Tuning a minibinder against a UPF0102 protein

The starting design is a helical, 75-residue minibinder that lies across a helix and a neighboring loop of its target, UPF0102 protein A3843_09205 from Hyphomicrobiales. Nothing here is measured: all structures and outcomes are computed.

Target: MVSITPKTSRATTGRRESRQKAERRGLRAETLACWLLRLKGYRILTRRFKTRQGEIDIVAQRGARLAFVEVKARQTPRAALEALTPRTQRRIENAARQWTSRAQPTADLTYCFDAILVCPWCWPCHVTNAFAPQAHW

Starting design: MDIIKMLEKYIYQLENNPDALAEFARRFDEEEEARSGKGYSQKMIAKDAKKAKERVIKVFKALLEELKKEEAEAQ

A model of the two together, with the target as the first chain:
């Protein structure tokens, strides 16, 4: 008496397309953030620096200020700030340590961890010193 | 969220709302303003508001054009 209807597997394809749209949104938000940083006088040194232990969206410099910038595109500024979890902060710090080791910048720089928040209903926000690095800096 | 539509809104606001540039500068420079008394964007506005507005609009329009080209090439 029980009839079994086979299920299609097309739901997996739909999730991959959604992930591609989310990645494109992130890349566009990062491009916007780069232009905004240039407007403030920053020079973009690196985009999308990736390591096994973490990643940084943007590394930028203005004078002695070296900024490791995370870009968060969310519906609200609160949601964007909440996405800067302790785990995300540790991953950014790990990548920043590796970036610094490879680039070997001068000892005069002040290393800062910033965020740029991109939200559809408000102006973009640059939060300088969004979190403090661990004491080993 | 659609970054192209956001940029169109930003440009429309800057072109049609006389308060938009100051609101943008306050929001984007808020931390620097609290620390120094004047942010970089707010300092630029104080020097010449018309040129500051034109520069911000030019940046947003250039980015909008870049993203539209990328979308057209993906097709």
């Amino acid at each position: 008496m029980v009839s079994i209807t086979p299920k299609t597997s097309r739901a997996t394809t739909g999730r991959r397309e959604s992930r591609q749209k989310a990645e494109r949104r992130g890349l566009r938000a990062e491009t916007l953030a780069c232009w905004l940083l240039r407007l403030k006088g920053y020079r973009i040194l690196t985009r999308r620096f990736k390591t096994r232990q973490g990643e940084i969206d943007i590394v930028a410099q203005r004078g002695a200020r070296l900024a490791f910038v995370e870009v968060k595109a969310r519906q609200t500024p609160r949601a964007a700030l909440e996405a800067l979890t302790p785990r995300t902060q540790r991953r950014i710090e790990n990548a920043a340590r590796q970036w610094t080791s490879r680039a070997q910048p001068t000892a005069d720089l002040t290393y800062c961890f910033d965020a740029i928040l991109v939200c559809p209903w408000c102006w973009p926000c640059h939060v300088t010193n969004a979190f403090a690095p661990q004491a080993h800096w | 969220m659609d970054i192209i539509k956001m940029l169109e809104k930003y440009i429309y606001q800057l072109e049609n709302n006389p308060d938009a540039l100051a609101e943008f500068a306050r929001r984007f420079d808020e931390e620097e303003e609290a620390r120094s008394g004047k942010g970089y964007s707010q300092k630029m506005i104080a020097k010449d508001a018309k040129k500051a507005k034109e520069r911000v609009i030019k940046v947003f329009k250039a980015l909008l054009e870049e993203l539209k080209k990328e979308e057209a090439e993906a097709q």

The binder's Y10, F24 and F28 gather around the target's C122 to H126 stretch, with both phenylalanines also reaching L36 on the target helix. Along that helix, binder V59, F60 and L63 cover target T31, L32, W35 and L36. Each trial mutates the template, meaning the best design so far.

Trial 1. Do A20F and S41Y together reduce the binder's affinity? Prediction: Yes, they reduce it. Binder Y41 hydrogen-bonds to target R62 and the K40 backbone, where serine hardly reached. But F20 loses alanine's contact with target W123, and binder M1 loses contacts too. Neither mutation can be blamed alone, and neither is kept.

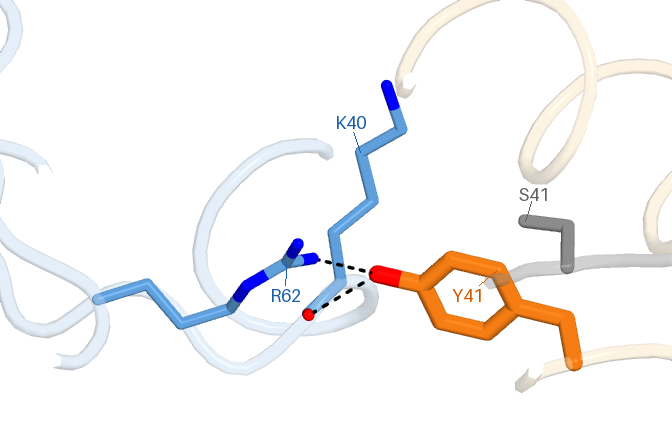
S41Y beside target K40 and R62, with the old side chain gray, the new one orange and target residues blue. Here and below, any dashes link polar atoms that lie close in one sampled model; the description keeps to bonds found in a majority of the models.

Trial 2. Does the A62M variant bind more strongly? Prediction: No, it appears comparable. Methionine, like alanine, only grazes target W35, so the extra length seems to add little. The template stays.

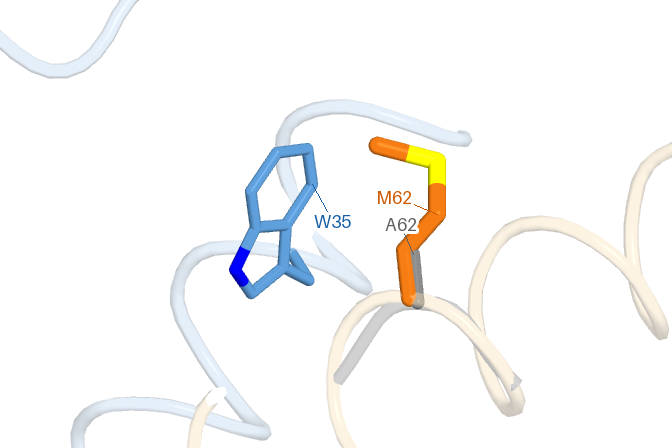
A62M beside target W35.

Trial 3. Is F24L with L63K better, worse or the same as the template? Prediction: Far worse. Binder F24 sat among target L36, L39, W123 and P124, and L63 against target T31, L32 and W35. The variant cannot be placed reliably and is dropped. Losing a ring or putting charge on a greasy surface could each be responsible.

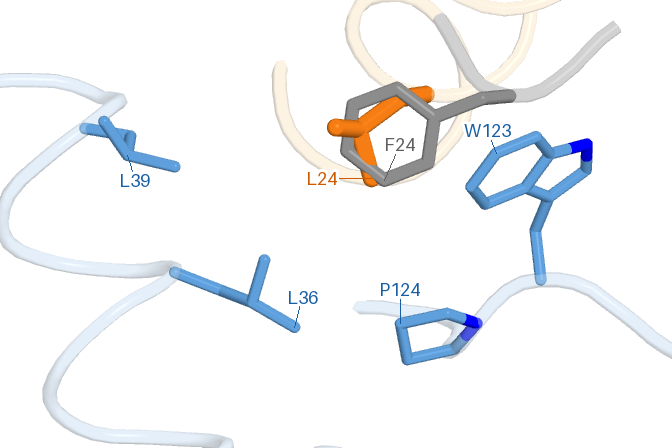
F24L with target L36, L39, W123 and P124.

Trial 4. Does binding rise after F28V and E32F? Prediction: No, it stays flat. Binder V28 holds target L36 and K40 but gives up C125 and H126, while F32 forfeits salt bridges to target K40 and R62. The contacts don't explain why this costs so little. The template stays.

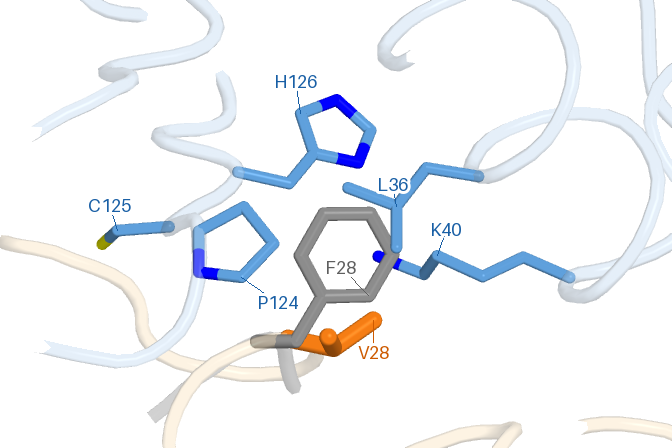
F28V with target L36, K40, C125 and H126.

Trial 5. With Y10F and L63K, would the complex be more or less stable? Prediction: Far less stable. No dependable binding arrangement emerges, and both are dropped. Y10F removes the hydroxyl that can bond to the target's C122 backbone. L63K now features in two large setbacks, which makes it suspect, though neither isolates it.

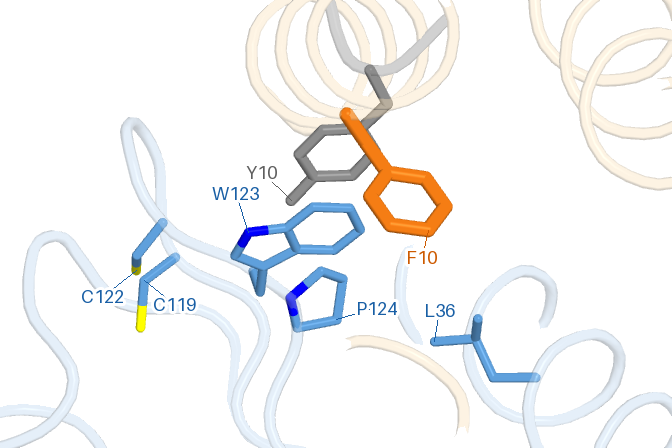
Y10F with target C122, W123 and P124.

Trial 6. Would the Y10N variant lose grip on the target? Prediction: Yes, its grip would loosen sharply. Asparagine still touches target W123 but loses P124 and the hydrogen bond to the C122 backbone. It is probably too short to do tyrosine's job, and Y10 stays.

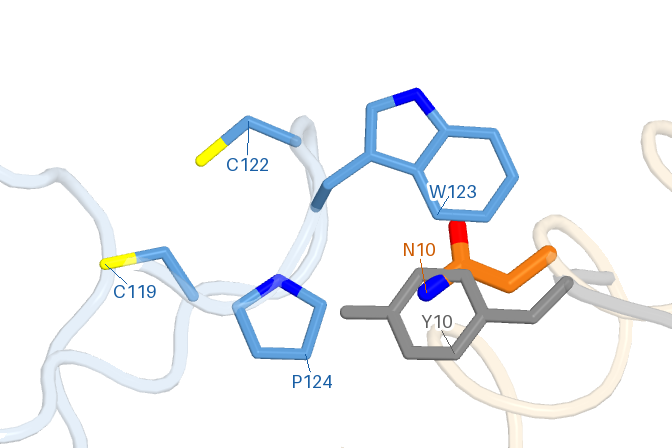
Y10N with target C122, W123 and P124.

Trial 7. Does F24Y reduce affinity? Prediction: Yes, greatly. One added hydroxyl leaves the binder without a reliable placement. The pocket formed by target L36, L39, W123 and P124 seems closely matched to phenylalanine's shape and nonpolar character. F24 stays.

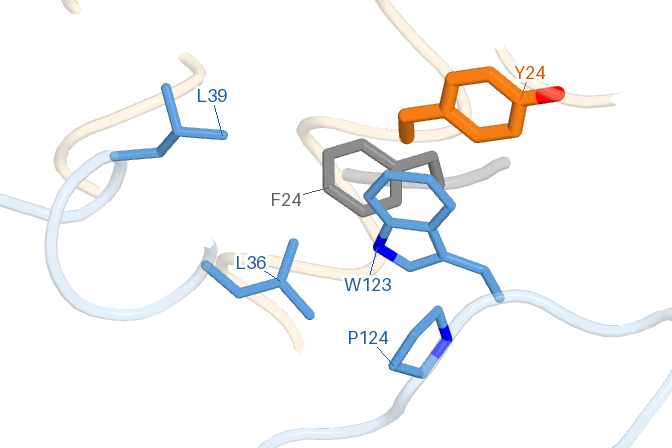
F24Y with target L36, L39, W123 and P124.

Trial 8. Does the L63A variant bind more strongly? Prediction: Yes, it appears to. Alanine lets go of target T31 but keeps L32 and W35. Binder I3, L7 and V56 now reach target R25, L32 and L39, respectively, although binder E71 loses its salt bridge to target R28. A smaller side chain may let the helices settle closer. This variant becomes the template.

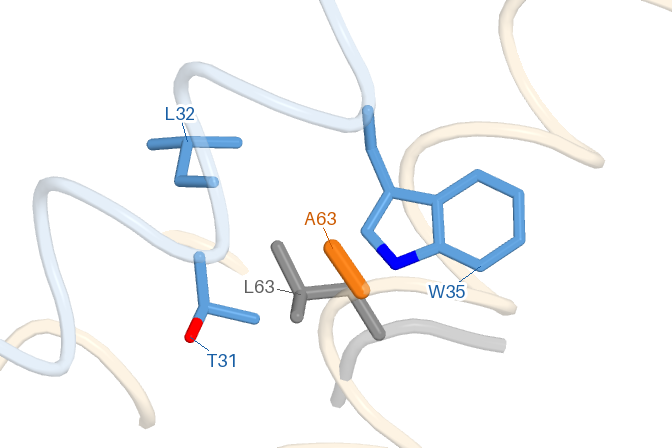
L63A with target T31, L32 and W35.

Trial 9. Is R27A better, worse or the same for binding? Prediction: The same. Binder R27 lay against target W123 and C125 and bonded to the W123 backbone. Alanine scarcely reaches them, but binder E23 picks up a hydrogen bond to W123, perhaps compensating. The template stays.

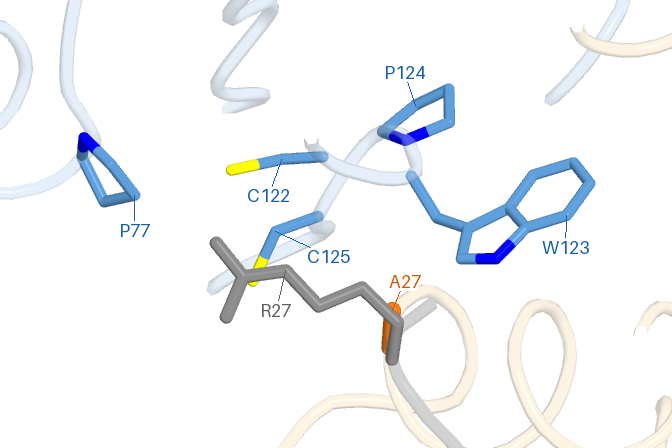
R27A with target W123, P124 and C125.

Trial 10. Does binding rise after E30G? Prediction: No, it stays flat. This binder loop position brushes target C125 as glutamate and H126 as glycine, so it probably contributes little either way. The mutation is not kept.

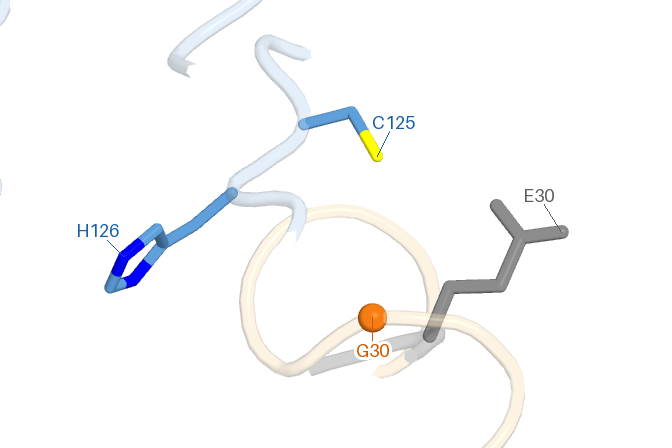
E30G beside target C125 and H126.

Trial 11. With F24R, would the complex be more or less stable? Prediction: Far less stable. Arginine keeps target W123 but loses L36 and L39, and binder Q13 and A20 also come away from W123. A flexible, charged chain seems a poor partner for the two leucines. F24 stays.

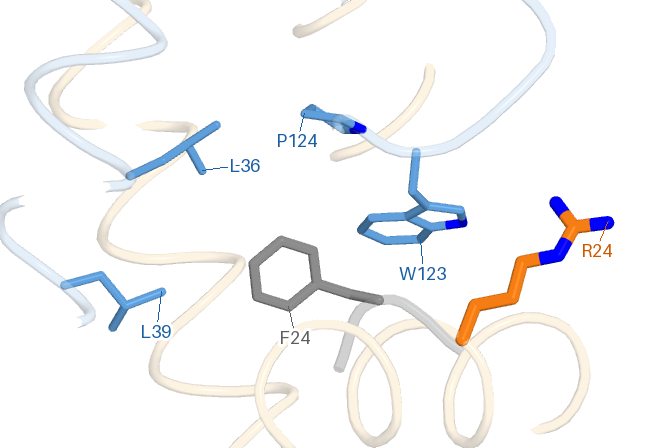
F24R with target L36, L39 and W123.

Trial 12. Would the L67E variant lose grip? Prediction: No, its grip stays about the same. Leucine touched target R28 and T31. Glutamate leaves T31 but adds a salt bridge to R28, apparently an even trade. The template stays.

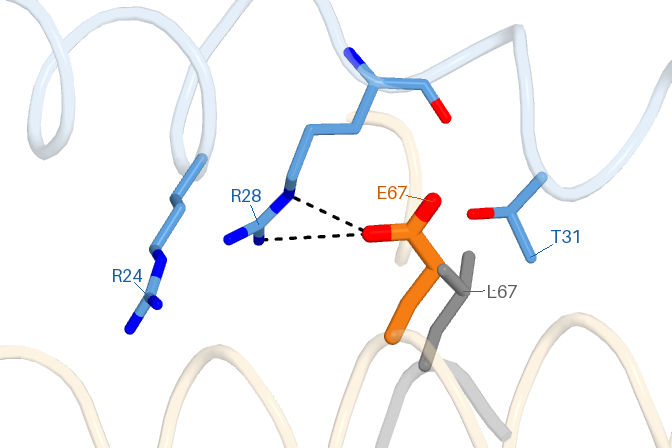
L67E with target R28 and T31.

Trial 13. Do S41W and A63F reduce affinity? Prediction: Yes, greatly. Binder W41 gains a hydrogen bond to the target's L39 backbone, and F63 touches target L39 as well as L32 and W35. Yet the whole binder shifts, pulling its M1 off target R25, A73 and R74. Added bulk at either position may force the move. Both are dropped.

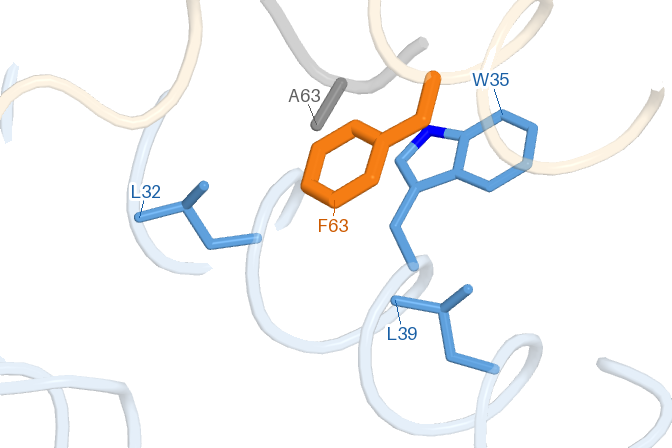
A63F with target L32, W35 and L39.

Trial 14. Does the variant with R27L and E31Y bind more strongly? Prediction: No, it appears comparable. Binder L27 rests on target W123 without arginine's hydrogen bond, while Y31 keeps target V127 and adds C125. Gains and losses may cancel, and the template stays.

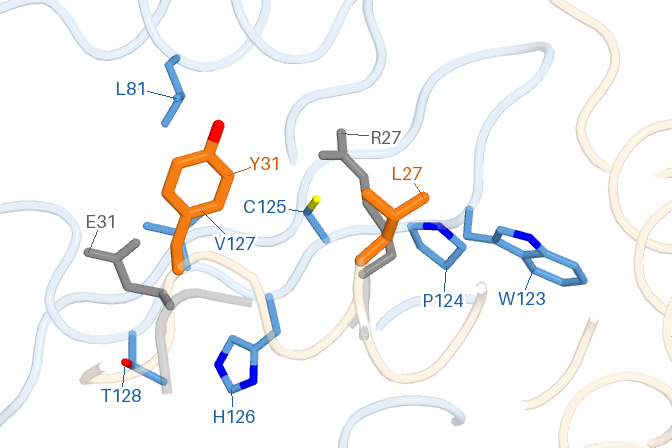
R27L and E31Y with target W123, C125 and V127.

Trial 15. Is L7V with S41I better, worse or the same as the template? Prediction: Better. Binder V7 keeps leucine's contact with target L32. Where serine only skimmed target K40, I41 nestles against both L39 and K40, and binder F24 and F28 each gain contact with target P124. Extra nonpolar packing is a plausible cause, though the mutations' effects cannot be separated. Both join the template.

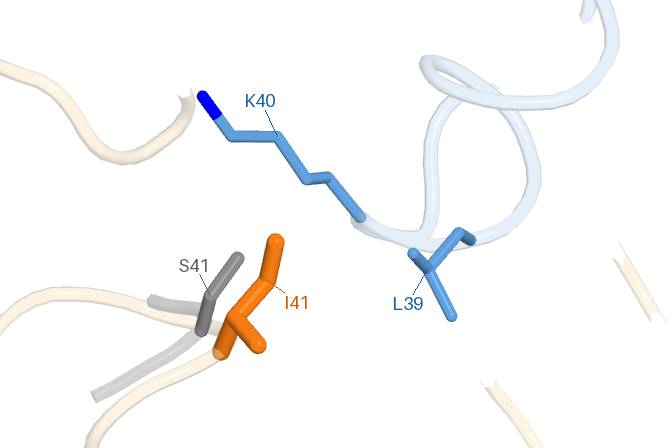
S41I beside target L39 and K40.

Trial 16. Does binding rise after M6V? Prediction: No, it stays flat. Valine keeps target P120 but loses V118 and C119. A new hydrogen bond from binder Y10 to the C119 backbone may offset that. The template stays.

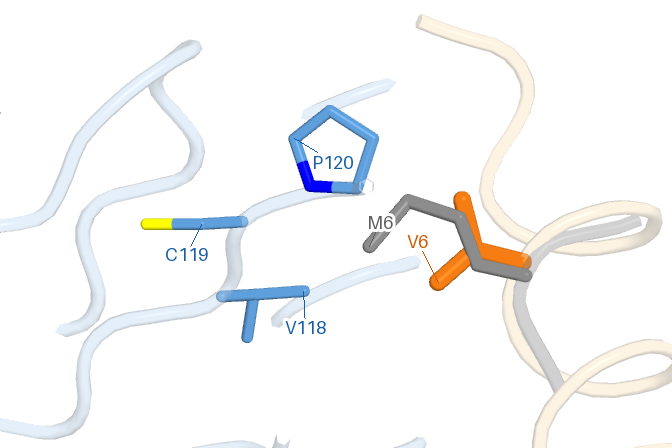
M6V with target V118, C119 and P120.

Trial 17. With E70M, would the complex be more or less stable? Prediction: About equally stable. Methionine exchanges glutamate's hydrogen bond to target T31 for packing against target L27, R28 and T31, seemingly of similar value. It is not kept.

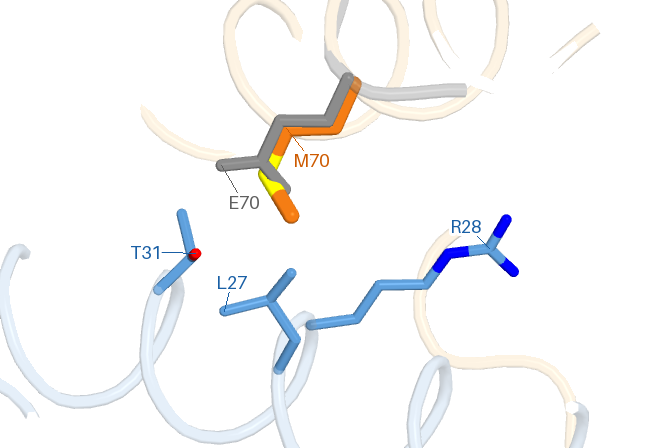
E70M with target L27, R28 and T31.

Trial 18. Would the R55Y variant lose grip? Prediction: No, its grip stays about the same. Arginine and tyrosine both lean on target L39, which may need only some nonpolar surface from this position. The template stays.

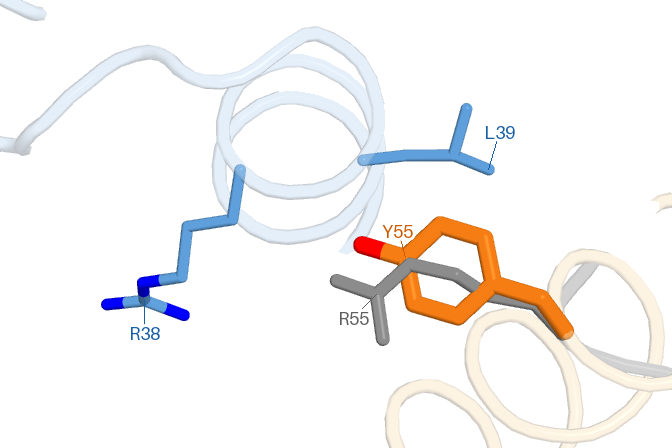
R55Y beside target R38 and L39.

The best design overall carries L7V, S41I and L63A. It is predicted to bind far better than the start, with a confidently modelled interface.

Final design: MDIIKMVEKYIYQLENNPDALAEFARRFDEEEEARSGKGYIQKMIAKDAKKAKERVIKVFKAALEELKKEEAEAQ

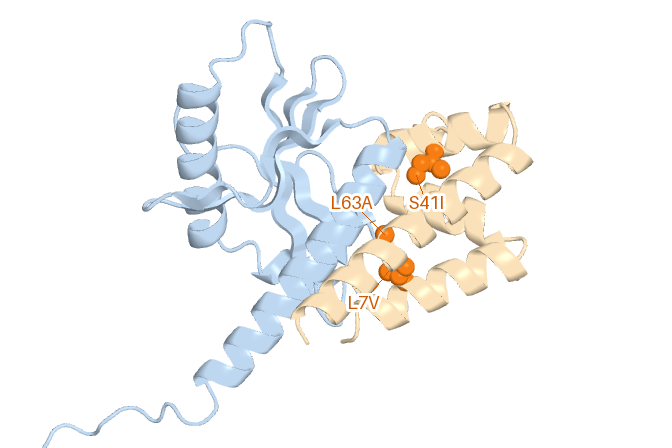
The final complex, with the target pale blue, the binder pale orange and side chains that differ from the start as orange spheres.

The predictions favor a binder that links the target's W123 loop to the nonpolar helix face of L32, W35, L36 and L39. Two binder aromatics appear to carry that link. Position 24 wants phenylalanine, since tyrosine and arginine each cost heavily. Position 10 favors tyrosine, which covers target W123 and P124 while bonding to the C122 backbone.

Against the target helix, the predictions favor a small alanine at binder position 63, and isoleucine at 41 paired with valine at 7. Binder positions 6, 27, 30, 55, 62, 67 and 70 tolerate the substitutions tried, without gain. The changes to avoid are polar or charged groups at 24, a short side chain at 10 and, judging only from paired mutations, lysine or phenylalanine at 63 and large aromatics at 20 or 41.